The target is bacterial 3-dehydroquinate dehydratase.

Target sequence: MNDLNSSSILLLNGPNLNLLGEREPLIYGTKTLVELEKSLTIRAKGLGYRLITKQSNSEGCLIDLIQRFRHGTDQSAAGIIINPAAYTHTSVAIRDALIAAKLPSIEVHISQLAKRESFRQKSLISDVVLGTVSGFGLYGYELALLALVNHLEDV

Starting binder: SSPYDGWTPQQFLEKFLQVAAEGKPGNSEFAEELFDDFKAQHSDAAYERLLDELLRRIQEAQRQ

All structures here are computer models, and all effects on binding are predicted from them, not measured.

Q: Phe35, in the binder's second helix, rests against target Phe136 and Tyr139. How does Phe35Tyr compare with the start?

A: It comes out far behind in the prediction, with no reliable placement on the target. The added hydroxyl is probably costly to bury between these aromatic rings.

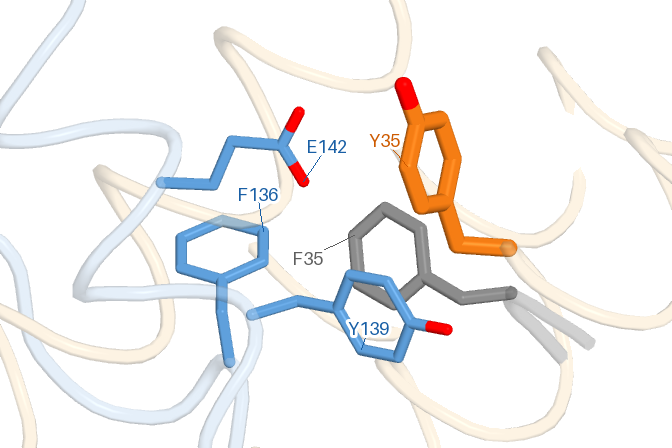
Phe35Tyr overlaid on the earlier pose, with the old side chain gray, the new one orange, and target Phe136, Tyr139 and Glu142 blue. Only one of the repeated predictions is pictured each time, with dashes for its possible hydrogen bonds; a bond that most other predictions lack is treated as absent in the text.

Q: In the binder's third helix, Leu51 lies against target Glu142, Leu143 and Leu146. What does Leu51Asn do?

A: The prediction puts it far behind the start and settles on no bound arrangement. A polar amide is likely a poor partner for the target's leucines.

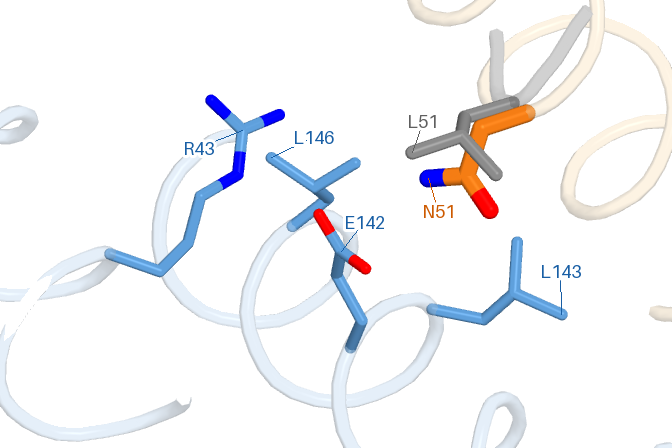
Leu51Asn overlaid on the earlier pose, near target Glu142, Leu143 and Leu146.

Q: Ala20, in the binder's first helix, touches target Phe136. How does Ala20Asn fare?

A: It comes out ahead in the prediction and becomes the incumbent, the design on which further mutations are made. Asn20 still touches Phe136 and adds hydrogen bonds to target Gln112 and the backbone of Ser134 and Gly135. The amide probably helps because polar partners lie within reach.

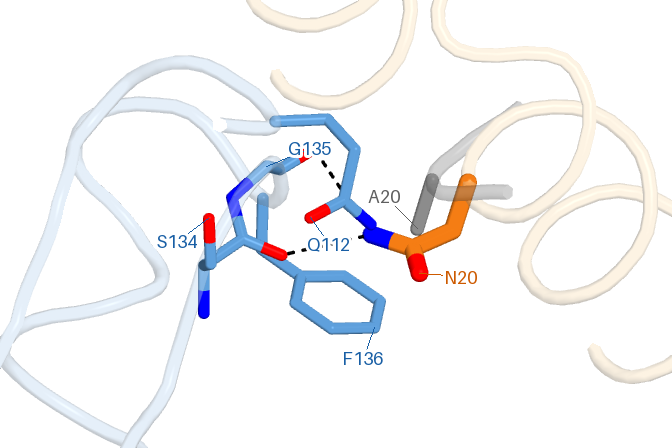
Ala20Asn with target Gln112, Ser134, Gly135 and Phe136.

Q: Binder Asn20 makes those bonds, while Glu32 in the second helix lies along target Gly137, Leu138 and Tyr139 and hydrogen-bonds to the Leu138 backbone. What follows from Asn20Val/Glu32Tyr?

A: This design falls far behind the incumbent, and its modelled position is uncertain. Valine has no side-chain hydrogen bonds to offer and tyrosine replaces a carboxylate with a bulky ring, so either could be responsible.

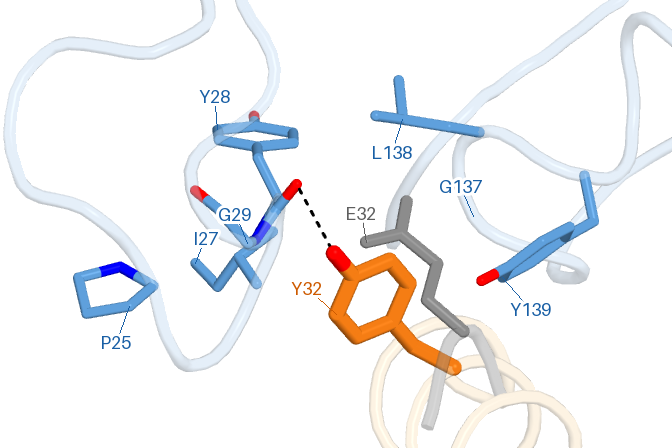
Glu32Tyr with target Ile27, Gly137, Leu138 and Tyr139.

Q: Binder Phe35 meets target Phe136 and Tyr139, and Tyr47 in the binder's third helix touches and hydrogen-bonds to target Glu142. Where does Phe35Tyr/Tyr47Phe rank?

A: Far behind in the prediction, with no dependable interface. Phe35Tyr was very damaging alone, so this says little about Tyr47Phe.

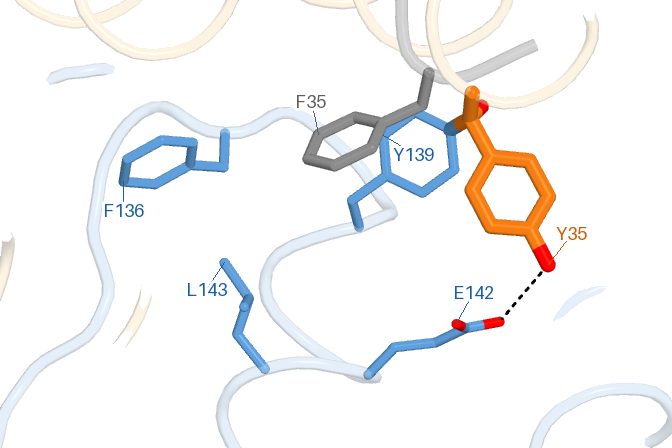
Phe35Tyr with target Phe136, Tyr139, Glu142 and Leu143.

Q: Neither Asn27 in the binder's second helix nor Asp52 in its third has a consistent target contact. What does Asn27Ala/Asp52Gln do?

A: The pair comes out ahead in the prediction, and both mutations join the incumbent. Ala27 still has no regular partner, but Gln52 hydrogen-bonds to target Asn150. Glutamine's longer reach is a plausible reason, although neither mutation is tested alone.

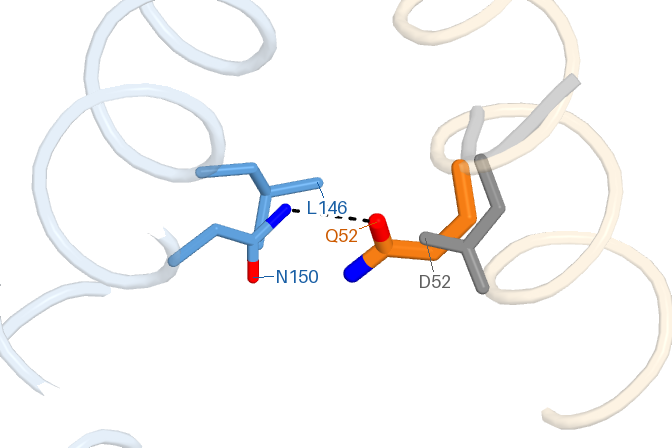
Asp52Gln with target Leu146 and Asn150.

Q: In this incumbent, binder Phe35 still sits against target Phe136 and Tyr139. How does Phe35Tyr fare here?

A: Again the prediction leaves it far behind. Tyr35 keeps Tyr139 but loses Phe136, as does binder Ala31, and binder Glu32 lets go of target Leu138. Binder Asn20 gains a bond to the target's Gly135 backbone, and binder Leu54 reaches target Leu143. The hydroxyl seems to unseat the second helix, at a cost these gains do not repay.

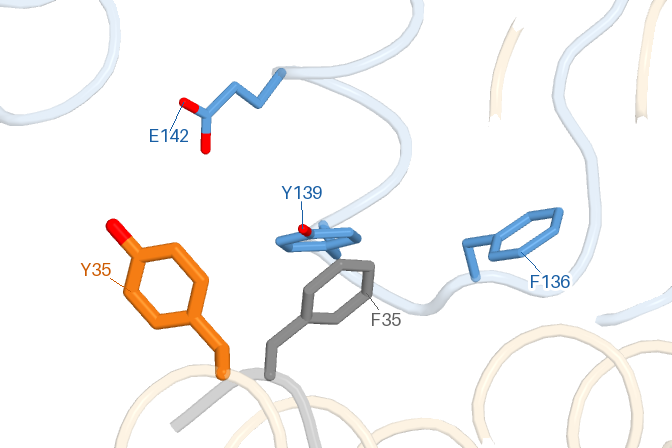
Phe35Tyr with target Phe136, Tyr139 and Glu142.

Q: Binder Glu32 contacts target Gly137, Leu138 and Tyr139, bonding to the Leu138 backbone. What happens when Glu32Arg reverses its charge?

A: The design comes out behind in the prediction. Arg32 only grazes Tyr139, and the bond is gone. Glutamate probably accepts a hydrogen bond from a backbone NH exposed at the start of the target helix, which arginine's side chain cannot do.

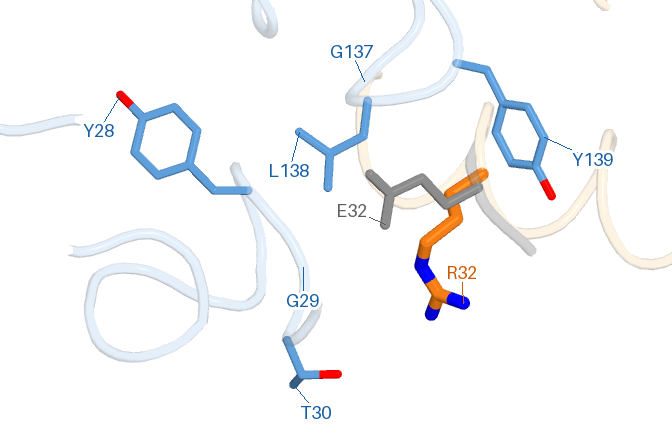
Glu32Arg with target Gly137, Leu138 and Tyr139.

Q: Binder Leu51 nestles among target Glu142, Leu143 and Leu146. How does Leu51Phe compare?

A: It lands far behind the incumbent, without a trustworthy modelled complex. Since both asparagine and phenylalanine do badly, the site appears to need leucine's shape as well as its nonpolar character.

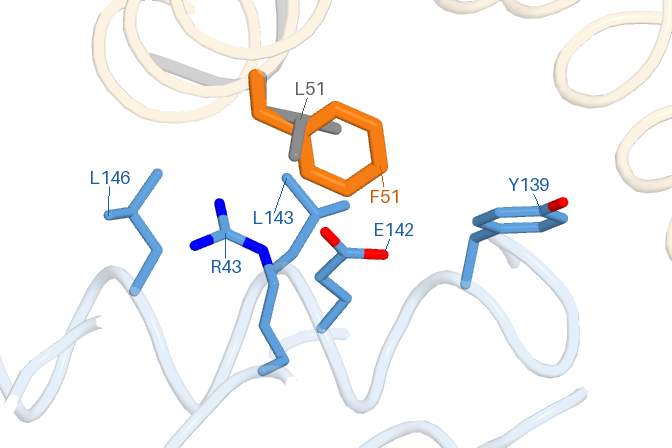
Leu51Phe with target Arg43, Glu142, Leu143 and Leu146.

Q: Gly26, in a binder loop, has no lasting target contact, while binder Glu32 holds the target's Gly137 to Tyr139 stretch. What does Gly26Met/Glu32Leu give?

A: A design far behind in the prediction, with its placement unresolved. Leucine cannot make glutamate's backbone bond, and losing glycine may strain the loop, but the effects cannot be separated.

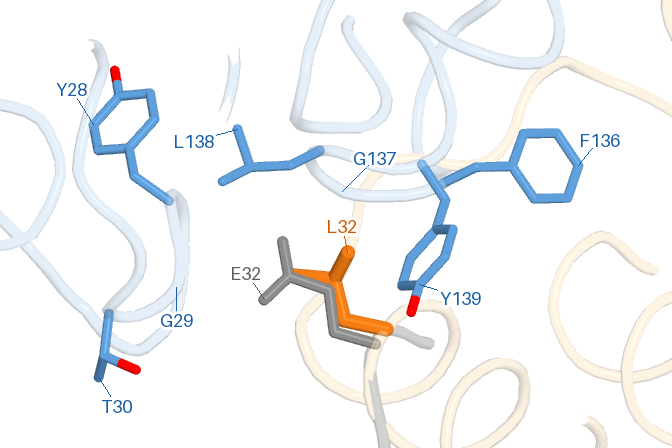
Glu32Leu overlaid on the earlier pose, near target Gly137, Leu138 and Tyr139.

Q: Ser28 in the binder's second helix hydrogen-bonds to the backbone of target Ile110, and Leu54 in its third touches target Phe136. How does Ser28Ile/Leu54Trp do?

A: It trails far behind the incumbent, and no convincing complex is predicted. Both side chains grow, so crowding at either site is plausible, as is a cost from losing serine's hydroxyl.

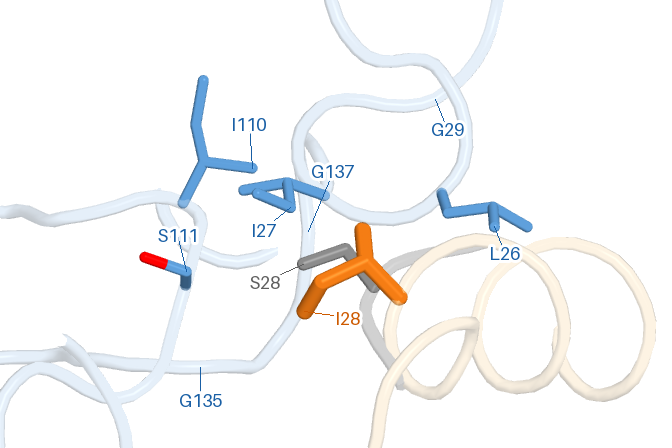
Ser28Ile overlaid on the earlier pose, near target Ile110, Ser111 and Gly135.

Q: Phe16, in the binder's first helix, just brushes target Phe136. What is the effect of Phe16Leu?

A: The prediction places it ahead, and it becomes the incumbent. Leu16 also only brushes Phe136, while binder Leu54 gains contact with target Leu143. The smaller residue may let the helices settle differently, though its own contacts do not explain the gain.

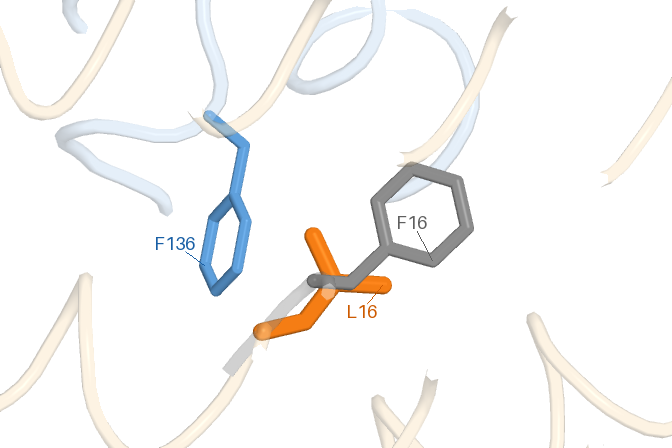
Phe16Leu with target Phe136.

Q: Binder Ser28 now rests on target Gly135. Where does Ser28Ala stand?

A: About level in the prediction, so the incumbent keeps serine. Ala28 lightly touches target Ile110, Ser111, Gly135, Phe136 and Gly137. The hydroxyl seems dispensable, and small size may matter more.

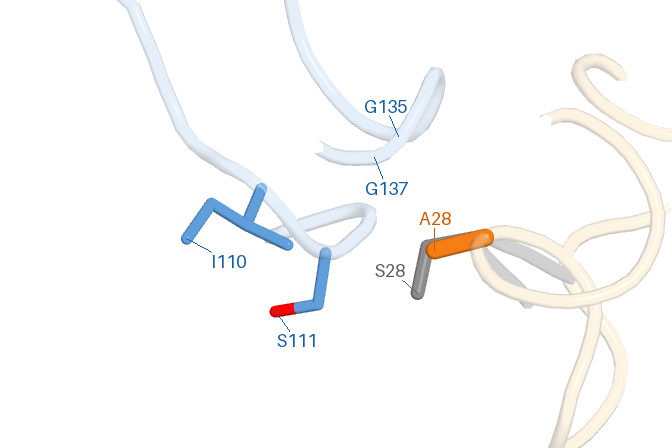
Ser28Ala with target Ile110, Ser111, Gly135 and Gly137.

Q: Binder Glu32 bonds to the target's Leu138 backbone, and binder Leu51 contacts target Glu142, Leu143 and Leu146. What comes of Glu32Leu/Leu51His?

A: It comes out far behind in the prediction, with no clear binding geometry. Removing a hydrogen-bond acceptor and placing a polar ring against leucines could each contribute.

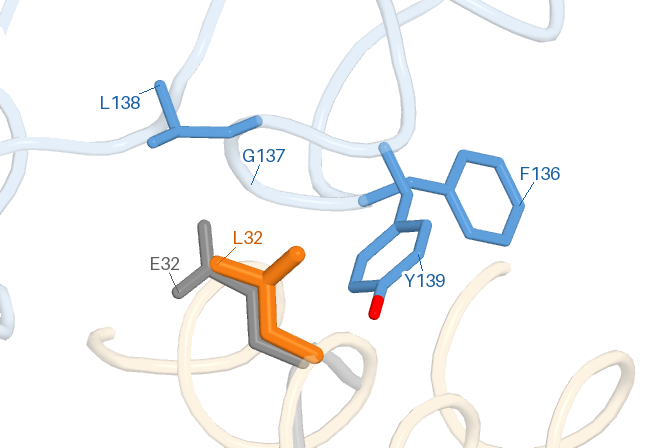
Glu32Leu overlaid on the earlier pose, beside target Phe136, Gly137, Leu138 and Tyr139.

Q: Lys39 in the binder's second helix leans on target Tyr139. Binder Tyr47 touches that ring too, and contacts and hydrogen-bonds to target Glu142. How does Lys39Thr/Tyr47Phe fare?

A: The design drops far behind the incumbent and cannot be modelled reliably on the target. Threonine may be too short to cover Tyr139, and phenylalanine lacks the bonding hydroxyl. Neither loss is isolated.

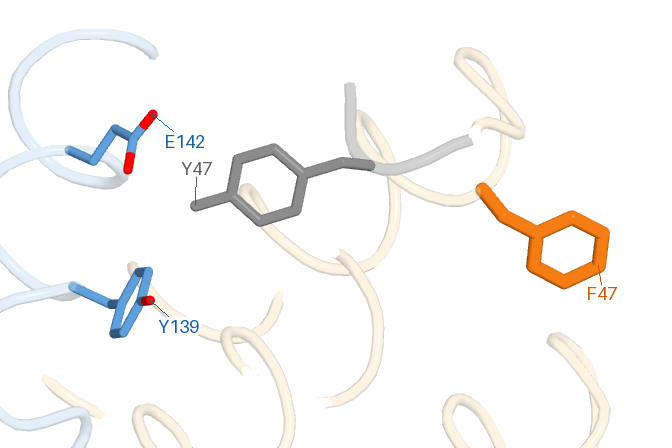
Tyr47Phe overlaid on the earlier pose, near target Tyr139 and Glu142.

Q: Binder Gln52 hydrogen-bonds to target Asn150. What does Gln52Arg change?

A: The prediction is roughly a tie, and glutamine stays. Arg52 trades the bond for contact with target Leu146, while binder Leu51 loses Leu146 and binder Leu55 loses target Leu143. The gain and losses may cancel.

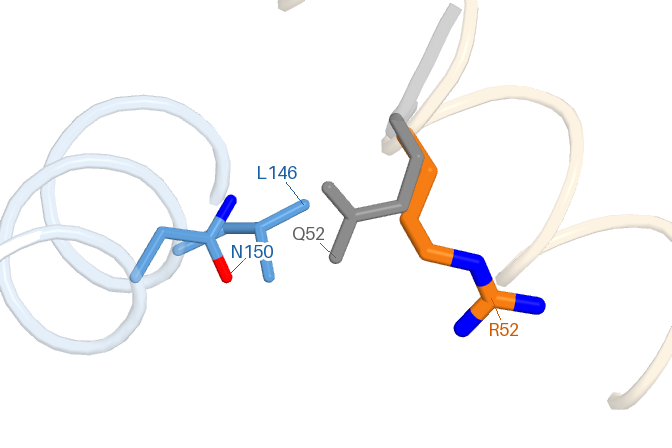
Gln52Arg with target Leu146 and Asn150.

The best design overall carries Phe16Leu/Ala20Asn/Asn27Ala/Asp52Gln. It comes out far ahead of the start in the prediction, with a confidently modelled interface.

Its sequence: SSPYDGWTPQQFLEKLLQVNAEGKPGASEFAEELFDDFKAQHSDAAYERLLQELLRRIQEAQRQ

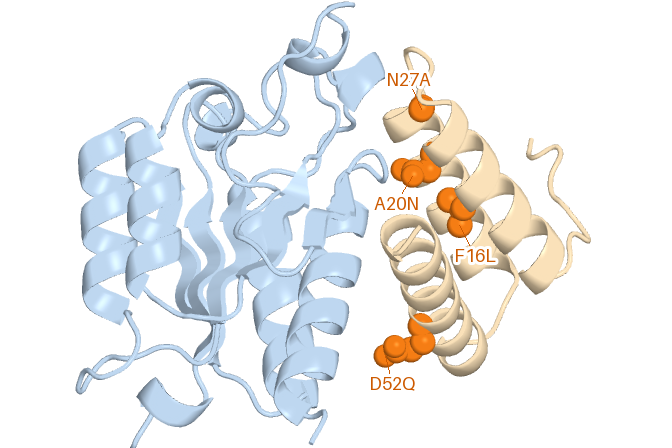
The final complex, with the target pale blue, the binder pale orange, and side chains that differ from the start as orange spheres.

The predictions favor a binder that covers the target's Phe136, Tyr139, Leu143 and Leu146 with closely fitting nonpolar side chains. The clearest preferences are phenylalanine at binder position 35 and leucine at 51. Binder Ala31, Leu54, Leu55 and Ile58 complete that surface, and leucine does better than phenylalanine at position 16 on its fringe.

Around this patch, the predictions favor polar groups with a partner in reach: binder Asn20 for the target's Ser134 backbone, binder Glu32 for its Leu138 backbone and, less certainly, binder Gln52 for its Asn150, though arginine does about as well at 52. Serine or alanine suits binder position 28. Binder Asp36 and Gln62 hydrogen-bond to target Tyr139 and the Thr132 backbone respectively, and binder Glu48 forms a salt bridge with target Arg43, but no mutation tests their importance.

The binder changes to avoid, by these predictions, are a hydroxyl on the ring at 35, a polar or bulkier residue at 51, and charge reversal at 32. Enlarging 28 and 54, or replacing Lys39 and Tyr47, is also disfavored, although that evidence comes only from paired mutations.